User: The target is a DUF2489 domain-containing protein from Xanthomonadaceae.

Target sequence: MTQHMSHEEYIQSVRTRVVEICSGILDGTFPVLEGCRLLSSLRWEAQVDQSDTDFDTFTAIDSETDALPIGEVRRNWDPEALQALEPEIRSATEWASSLALPACKAVVQRFGA

Starting nanobody, numbered sequentially: QVQLVESGGGSVQPGESLRLSCQASGRTVSDLSMAWYRQAPGKQRELVARIFTIGIIIYGDSAWGRFTISRDNTRNTVYLQMTSLNVEDTAVYYCNGKGPFGAGSPDSGDYWGRGTQVTVSS

Predicted complex (target, then binder):
């Protein structure tokens, strides 16, 4: 088993990463919009139920904000266009935080015990 | 111009049910994140329920288990079915519609109805 991670060990490693992202959102060290996008993408590998309302929240936030240049894609954008979008990105971040913080808290409680 | 018009409010006794309706015009409800908020006298406005454009639903703590939000795209209407009403549910209920961020439309804003009064008294 030294070179081969069991299925359970892999899932736990993904869940640890989920807790790290959620904790960063909660303490303000990780951007909430980028965090929701990542959390939504990790849903299957973390073995999250299709009816999980916390991950549903992350997916919904990502869907509502996916047109905004967030994370690495920003380097492909004109700097003046990015500056013009900053008020909307700030507004989206505030909106997303009000929805994501309760969901992140619940996820950390479930996965990080 | 986007308009949201609430209806279905009124006075009821504890334990009874009401259904609120929010009819939209100027935009399709499926293109908006639609929500119900409420504000009781002396309190801050609070989220009751939200249905996102992709169909995901979330509920506020006060609504959980008793209220249901739904969307009827053919009538361009969002509903709030309220059951097991109690005195603490007395408030003005507001319909809200939020356009997606980064849509490039001048109407990607935040739309509110004028509210409908719900009064629960014995």
């Amino acid at each position: 088993m030294t070179q081969h991670m069991s299925h359970e060990e892999y899932i736990q490693s993904v869940r640890t990463r989920v807790v790290e992202i959620c904790s960063g959102i909660l303490d303000g060290t990780f951007p909430v919009l980028e965090g929701c996008r990542l959390l939504s993408s990790l849903r299957w590998e973390a073995q999250v139920d299709q009816s999980d309302t916390d991950f549903d929240t992350f997916t919904a936030i990502d869907s509502e904000t996916d047109a905004l240049p967030i994370g690495e894609v920003r380097r492909n954008w004109d700097p003046e266009a990015l500056q013009a979008l900053e008020p909307e990105i700030r507004s989206a971040t505030e909106w997303a935080s009000s929805l994501a913080l309760p969901a992140c808290k619940a996820v950390v409680q479930r996965f990080g015990a | 111009q986007v308009q949201l018009v609430e209806s279905g409010g009124g006075s009821v006794q504890p334990g009874e049910s009401l259904r609120l309706s929010c009819q939209a015009s100027g935009r399709t409800v499926s293109d908006l994140s639609m929500a119900w908020y409420r504000q009781a006298p002396g309190k801050q406005r609070e989220l009751v329920a939200r249905i996102f454009t992709i169909g995901i639903i979330i509920y506020g703590d006060s609504a959980w288990g008793r209220f249901t939000i739904s969307r009827d795209n053919t009538r361009n209407t969002v509903y709030l079915q309220m059951t097991s009403l109690n005195v603490e549910d007395t408030a003005v209920y507001y319909c809200n519609g939020k356009g997606p961020f980064g849509a490039g439309s001048p109407d990607s804003g935040d739309y509110w109805g004028r509210g409908t009064q719900v009064t629960v008294s014995s």

Expert: All structures and binding effects discussed here are computed by a model rather than measured.

User: What does F52Y do to the nanobody?

Expert: Predicted affinity falls. The binder's F52, in CDR2, rests against the target's A60, E64, W95 and L99. Tyrosine adds a hydroxyl that may be hard to accommodate in this largely nonpolar patch, though the variant cannot be placed reliably enough to tell.

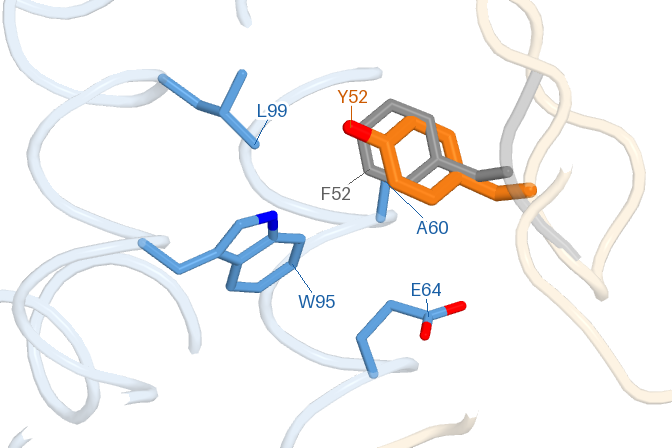
F52Y beside target A60, E64, W95 and L99, with the old side chain gray, the new one orange and target residues blue. Only one of the repeated predictions is pictured each time, with dashes for its possible hydrogen bonds; some don't hold up in repeat predictions, and the text doesn't count them.

User: And F101L+G102V, in CDR3?

Expert: Computed binding goes down. The binder's F101 lies against target T65, L68, E88, S91, A92 and W95, and makes a backbone-to-backbone hydrogen bond with E64. The backbone of neighboring G102 bonds to target E88. Leucine may fill the ring's space poorly, but the new pose is uncertain and either edit could be responsible.

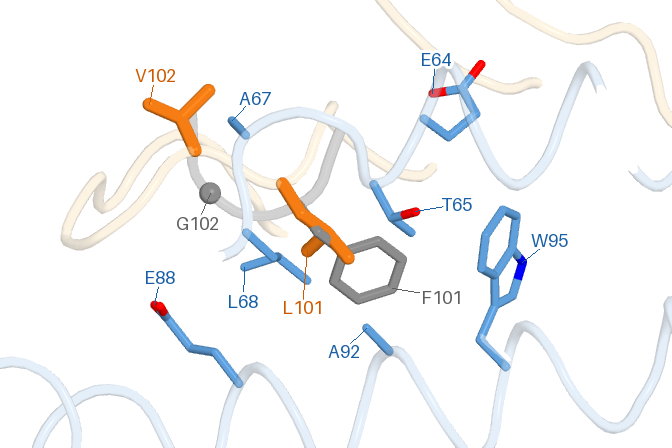
F101L+G102V near target E64, L68, E88 and W95.

User: How does I54L compare?

Expert: It is predicted to be neutral. Either side chain touches target S63, suggesting that this CDR2 position tolerates a shift in branching. Elsewhere, binder R50 gains contact with target L99 while binder I56 loses T59. The starting sequence remains the working design.

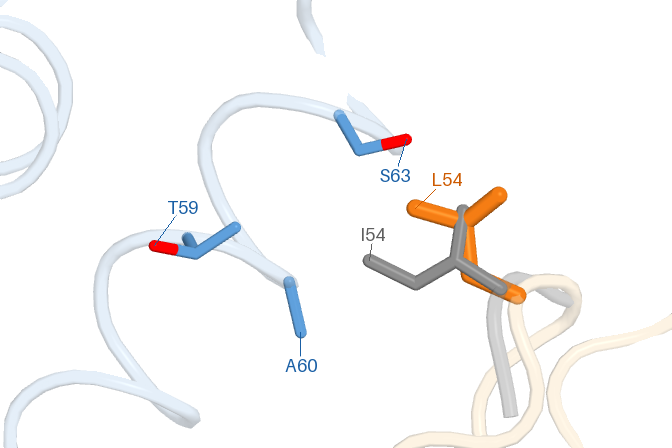
I54L beside target T59, A60 and S63.

User: What about R50F+F101L?

Expert: The pair underperforms badly in silico. The binder's R50 only grazes target W95, whereas F101 is surrounded by target residues. Losing that ring is a plausible cause, but with no dependable pose, harm from F50 is also possible.

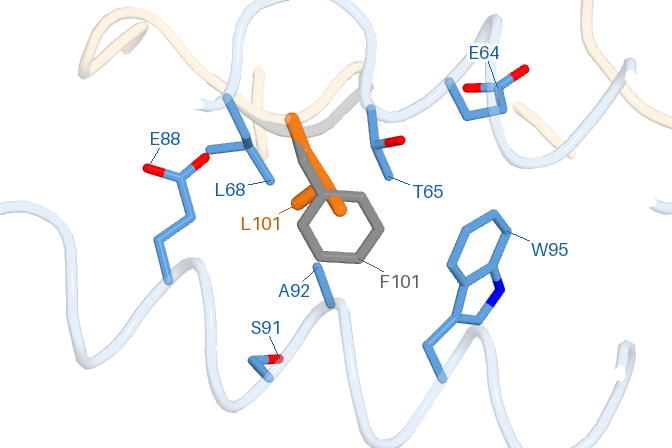
F101L among target T65, L68, A92 and W95.

User: What happens with F52Y+G102N?

Expert: Predicted affinity falls. F52Y is already unfavorable alone, and asparagine does not rescue it. The modelled placement is too uncertain to say whether position 102 keeps its backbone bond to target E88.

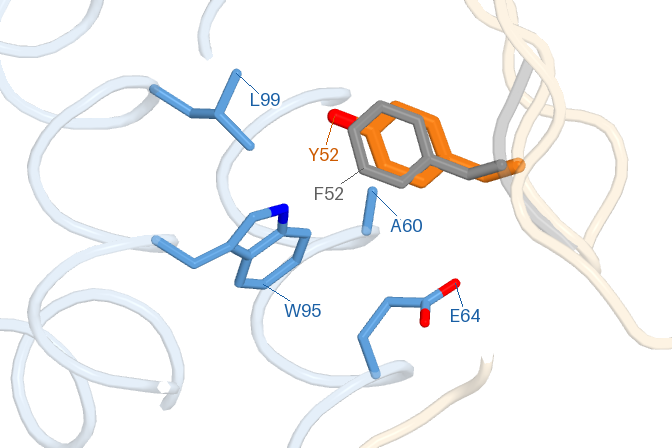
F52Y near target A60, E64, W95 and L99.

User: And F101K?

Expert: Computed binding goes down sharply. No reliable pose emerges, but lysine would put a flexible, charged chain where a flat ring meets target L68, A92 and W95. The nearby acidic E64 and E88 apparently cannot compensate.

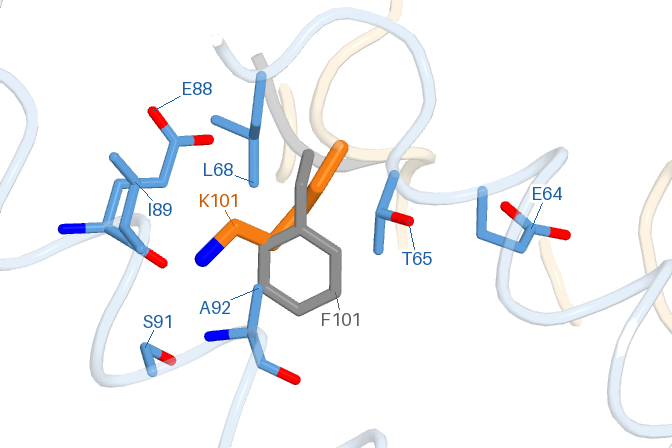
F101K laid onto the earlier design's pose, among target E64, L68, E88 and A92.

User: How does F52W+I54R fare?

Expert: It is predicted to be strongly deleterious. Tryptophan may be too bulky for F52's place between target A60 and W95, while arginine replaces a nonpolar contact at target S63 with a long, charged chain. The pose is unresolved, and the two effects cannot be separated.

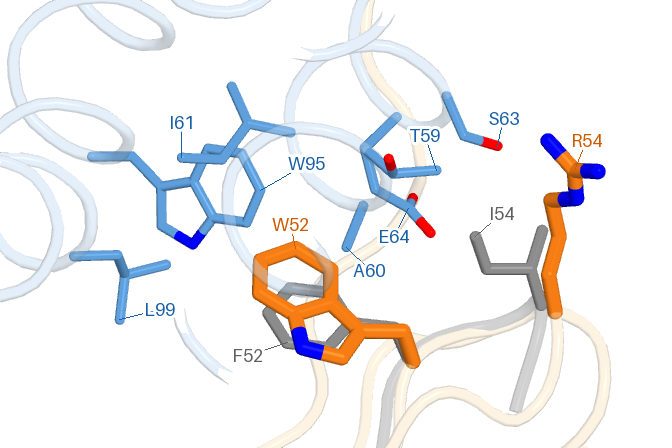
F52W+I54R near target A60, S63, E64 and W95.

User: What does G102L+S105R do?

Expert: Predicted affinity rises, and this becomes the working design. L102 keeps glycine's backbone bond to target E88, and position 105 makes no lasting target contact before or after. The gains lie elsewhere: the backbone of binder A103 bonds to E88, binder K98 meets target W95, and binder R50 reaches target L99. CDR3 may be seated better, though neither edit can be credited alone.

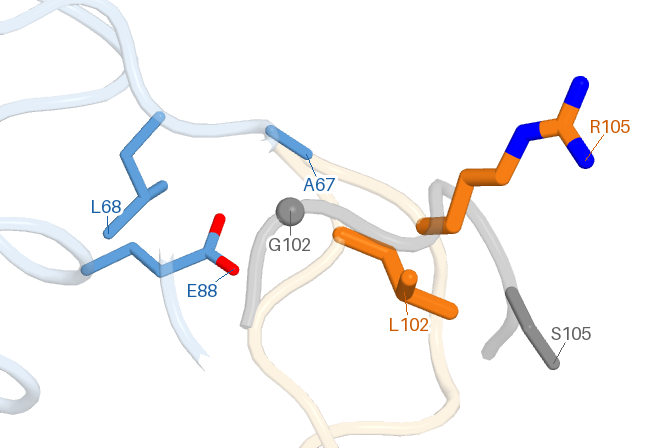
G102L+S105R near target A67, L68 and E88.

User: And I58R+G104P?

Expert: Computed binding drops steeply. Binder I58 touches target T57; arginine instead hydrogen-bonds to it, forms a salt bridge with target D54 and touches target A103. However, proline lacks a backbone NH, and G104's bond to target E88 disappears. The binder's own A103 also loses L85 and E88. Although binder F101 and L102 pick up contacts, the disturbed loop probably costs more than all these gains repay.

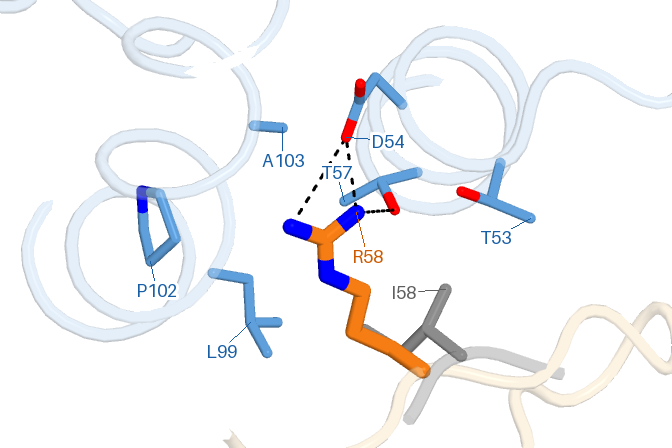
I58R beside target T53, D54, T57 and A103.

User: What about A103S+P106G?

Expert: This variant underperforms in silico. Binder A103 touches target L85 and bonds through its backbone to E88; serine holds neither, and binder G104 lets go of E88 too, although L102 reaches target L68 and L85. Position 106 stays off the target. Either a more polar 103 or a more flexible 106 could unsettle the loop.

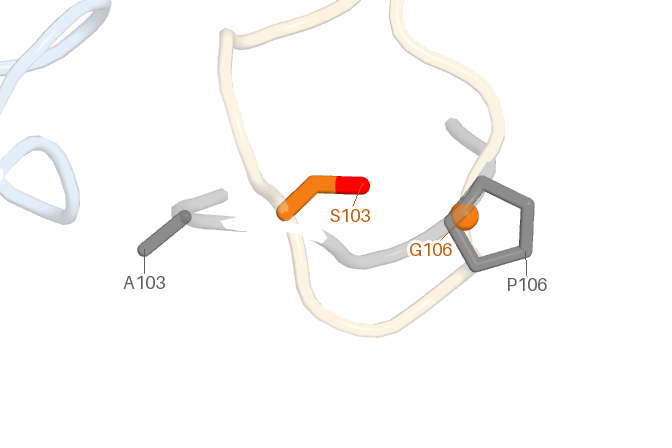
A103S+P106G with the old binder laid onto the new pose and no target residue close enough to draw.

User: How does K98R do?

Expert: Predicted affinity is essentially unchanged, so the working design keeps lysine. Both long, positive side chains lie against target W95 and seem to suit its aromatic surface equally well.

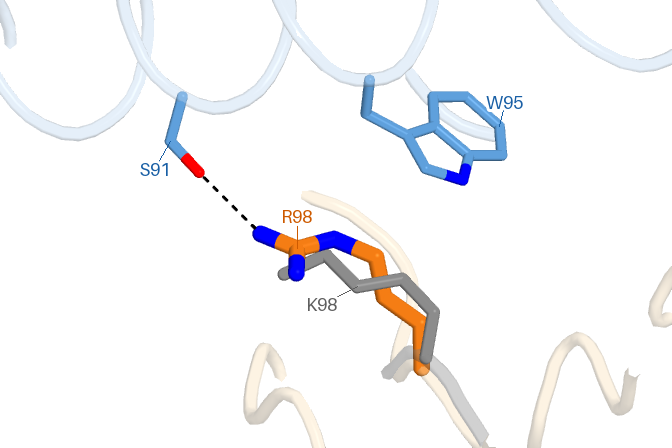
K98R beside target S91 and W95.

User: And K98R+P100K?

Expert: Computed binding goes up, and both edits join the working design. R98 still meets target W95. Where P100 merely brushes target E64, lysine lies along it, hydrogen-bonds to the backbone of S63 and forms a salt bridge with D66. Binder F101 also gains contact with target E88. Since K98R alone is neutral, P100K is the likely contributor, bringing positive charge to an acidic stretch.

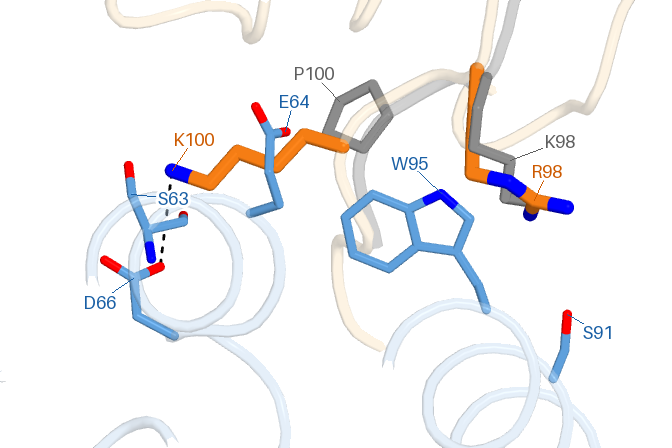
K98R+P100K near target S63, E64, D66 and W95.

User: What does I56N change?

Expert: It is predicted to be deleterious. Binder I56 covers target D56, T59 and A60. Asparagine still touches D56 and A60 and adds a hydrogen bond to the D56 backbone, but loses T59. Even with binder I54 now reaching A60, nonpolar coverage of this helix seems worth more than the added bond.

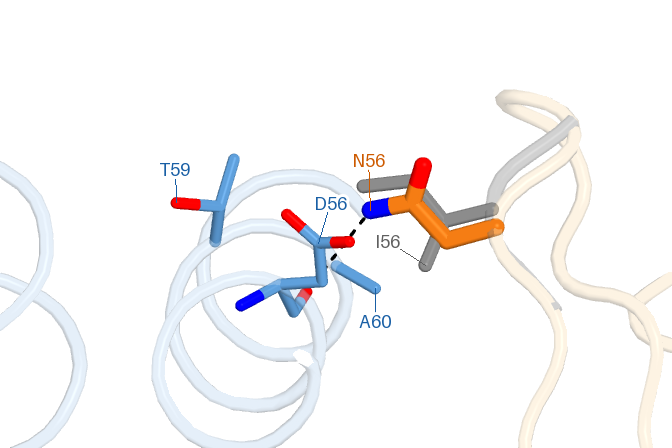
I56N beside target D56, T59 and A60.

User: What about F52Q+S108T?

Expert: Predicted affinity falls a long way, and the model finds no convincing placement. Binder S108 only skims target E88, so the likelier cause is a polar amide replacing the ring against target W95 and L99, though the edits are not separated.

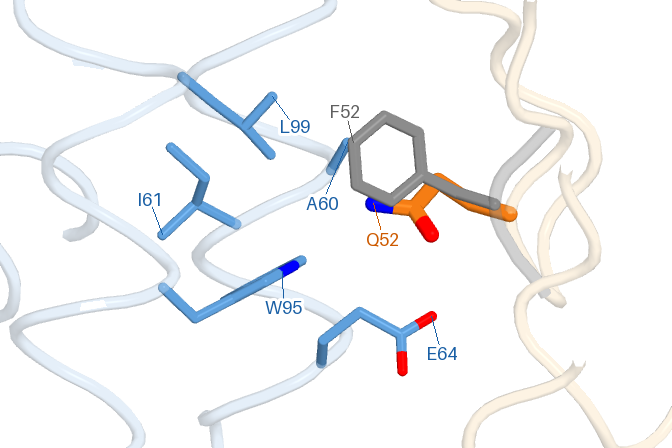
F52Q near target A60, E64, W95 and L99.

User: And P106V?

Expert: It outperforms the working design in silico and is carried forward. Neither proline nor valine makes a persistent target contact, so contacts do not explain the gain. An indirect effect on the shape of CDR3 is possible.

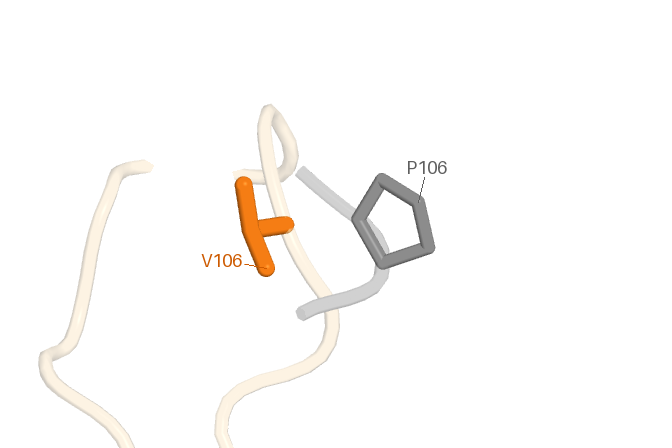
P106V, with no target residue close enough to draw.

User: How does R98V+A103G fare?

Expert: Computed binding goes down. V98 still touches target W95, but is shorter and uncharged. G103 keeps the backbone bond to target E88, yet lacks the methyl group that meets L85. Either loss could matter.

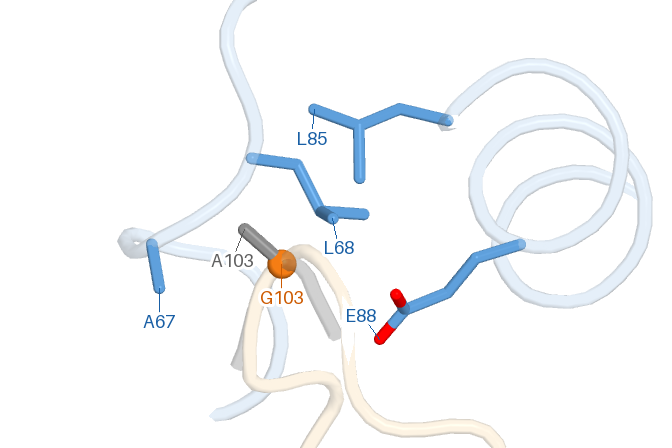
A103G near target A67, L68, L85 and E88.

User: What does F101L do on its own?

Expert: Predicted affinity falls sharply. Leucine keeps the backbone bond to target E64 and still touches L68 and A92, but loses T65, E88, S91 and W95. Binder L102 and A103 also lose their backbone bonds to E88. A salt bridge from binder K100 to target D66, absent from the current working design, returns without making up the loss. The ring appears both to fill its site and to position the loop that follows.

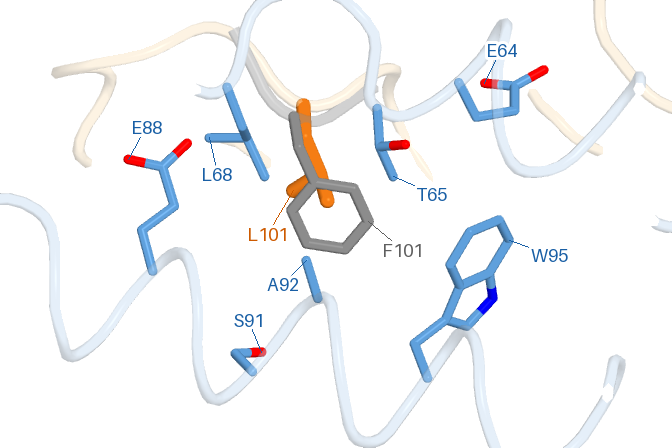
F101L among target T65, L68, E88, S91, A92 and W95.

User: And F52L+I56E?

Expert: The pair is predicted to be highly deleterious. Leucine removes the ring beside target W95, and glutamate would replace a nonpolar contact with a negative charge next to target D56. Both are plausible costs, but no trustworthy pose shows which dominates.

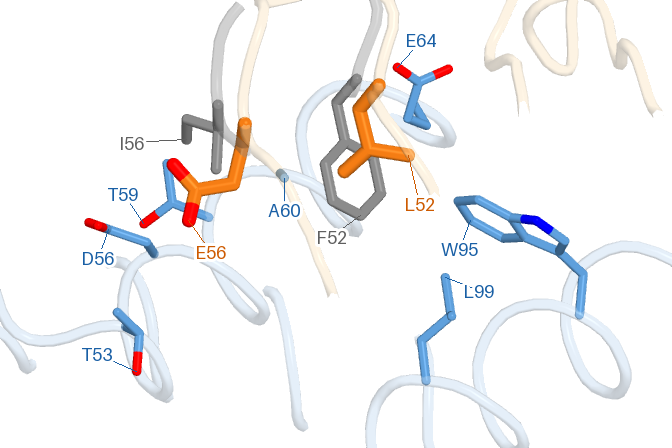
F52L+I56E near target D56, A60, W95 and L99.

User: What about T53Y?

Expert: It underperforms in silico. Binder T53 hydrogen-bonds to target E64 through both its backbone and its side chain. Tyrosine still touches E64 but keeps neither bond, probably because the large ring cannot reproduce threonine's close fit.

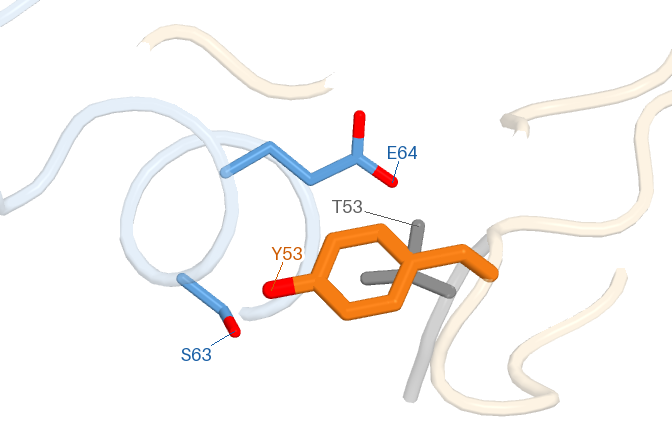
T53Y beside target S63 and E64.

User: Which design is best overall?

Expert: The working design with K98R+P100K+G102L+S105R+P106V. Its predicted binding is far better than the starting nanobody's, and its modelled interface is moderately confident.

Final sequence: QVQLVESGGGSVQPGESLRLSCQASGRTVSDLSMAWYRQAPGKQRELVARIFTIGIIIYGDSAWGRFTISRDNTRNTVYLQMTSLNVEDTAVYYCNGRGKFLAGRVDSGDYWGRGTQVTVSS

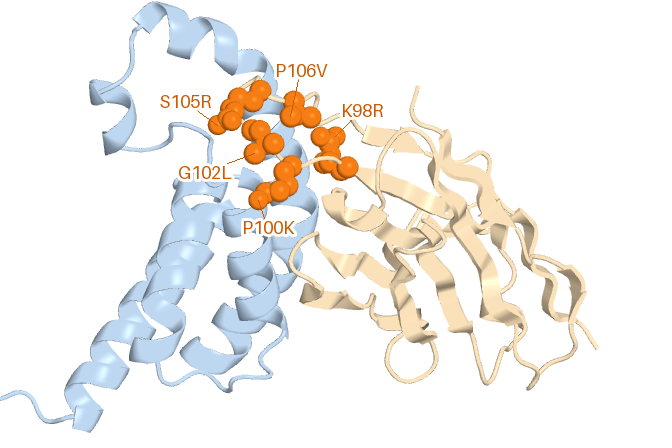
The whole final complex, with the target pale blue, the binder pale orange and side chains that differ from the start as orange spheres.

User: What does this target want from a binder?

Expert: The predictions favor phenylalanine at binder positions 52 and 101, both meeting target W95, with F52 also against A60 and L99 and F101 against L68 and A92. Every variant replacing either ring lowers computed binding, although several carry another edit.

In CDR2, they favor threonine at 53 for hydrogen bonding to target E64, and nonpolar side chains on the same helix: isoleucine or leucine at 54, and isoleucine at 56.

In CDR3, they favor lysine or arginine at 98 against target W95, and lysine at 100 beside target E64, though its salt bridge to D66 is absent from the final model. The backbone of binder residues 102 to 104 should stay bonded to target E88, with alanine at 103 touching L85. L102 and R105 help as a pair, and V106 helps without a direct contact.

The predictions argue against trading the rings for aliphatic, polar or larger side chains, making position 56 polar, and adding bulk at 53. They also suggest avoiding edits that pull CDR3 away from target E88, even when new polar contacts form elsewhere.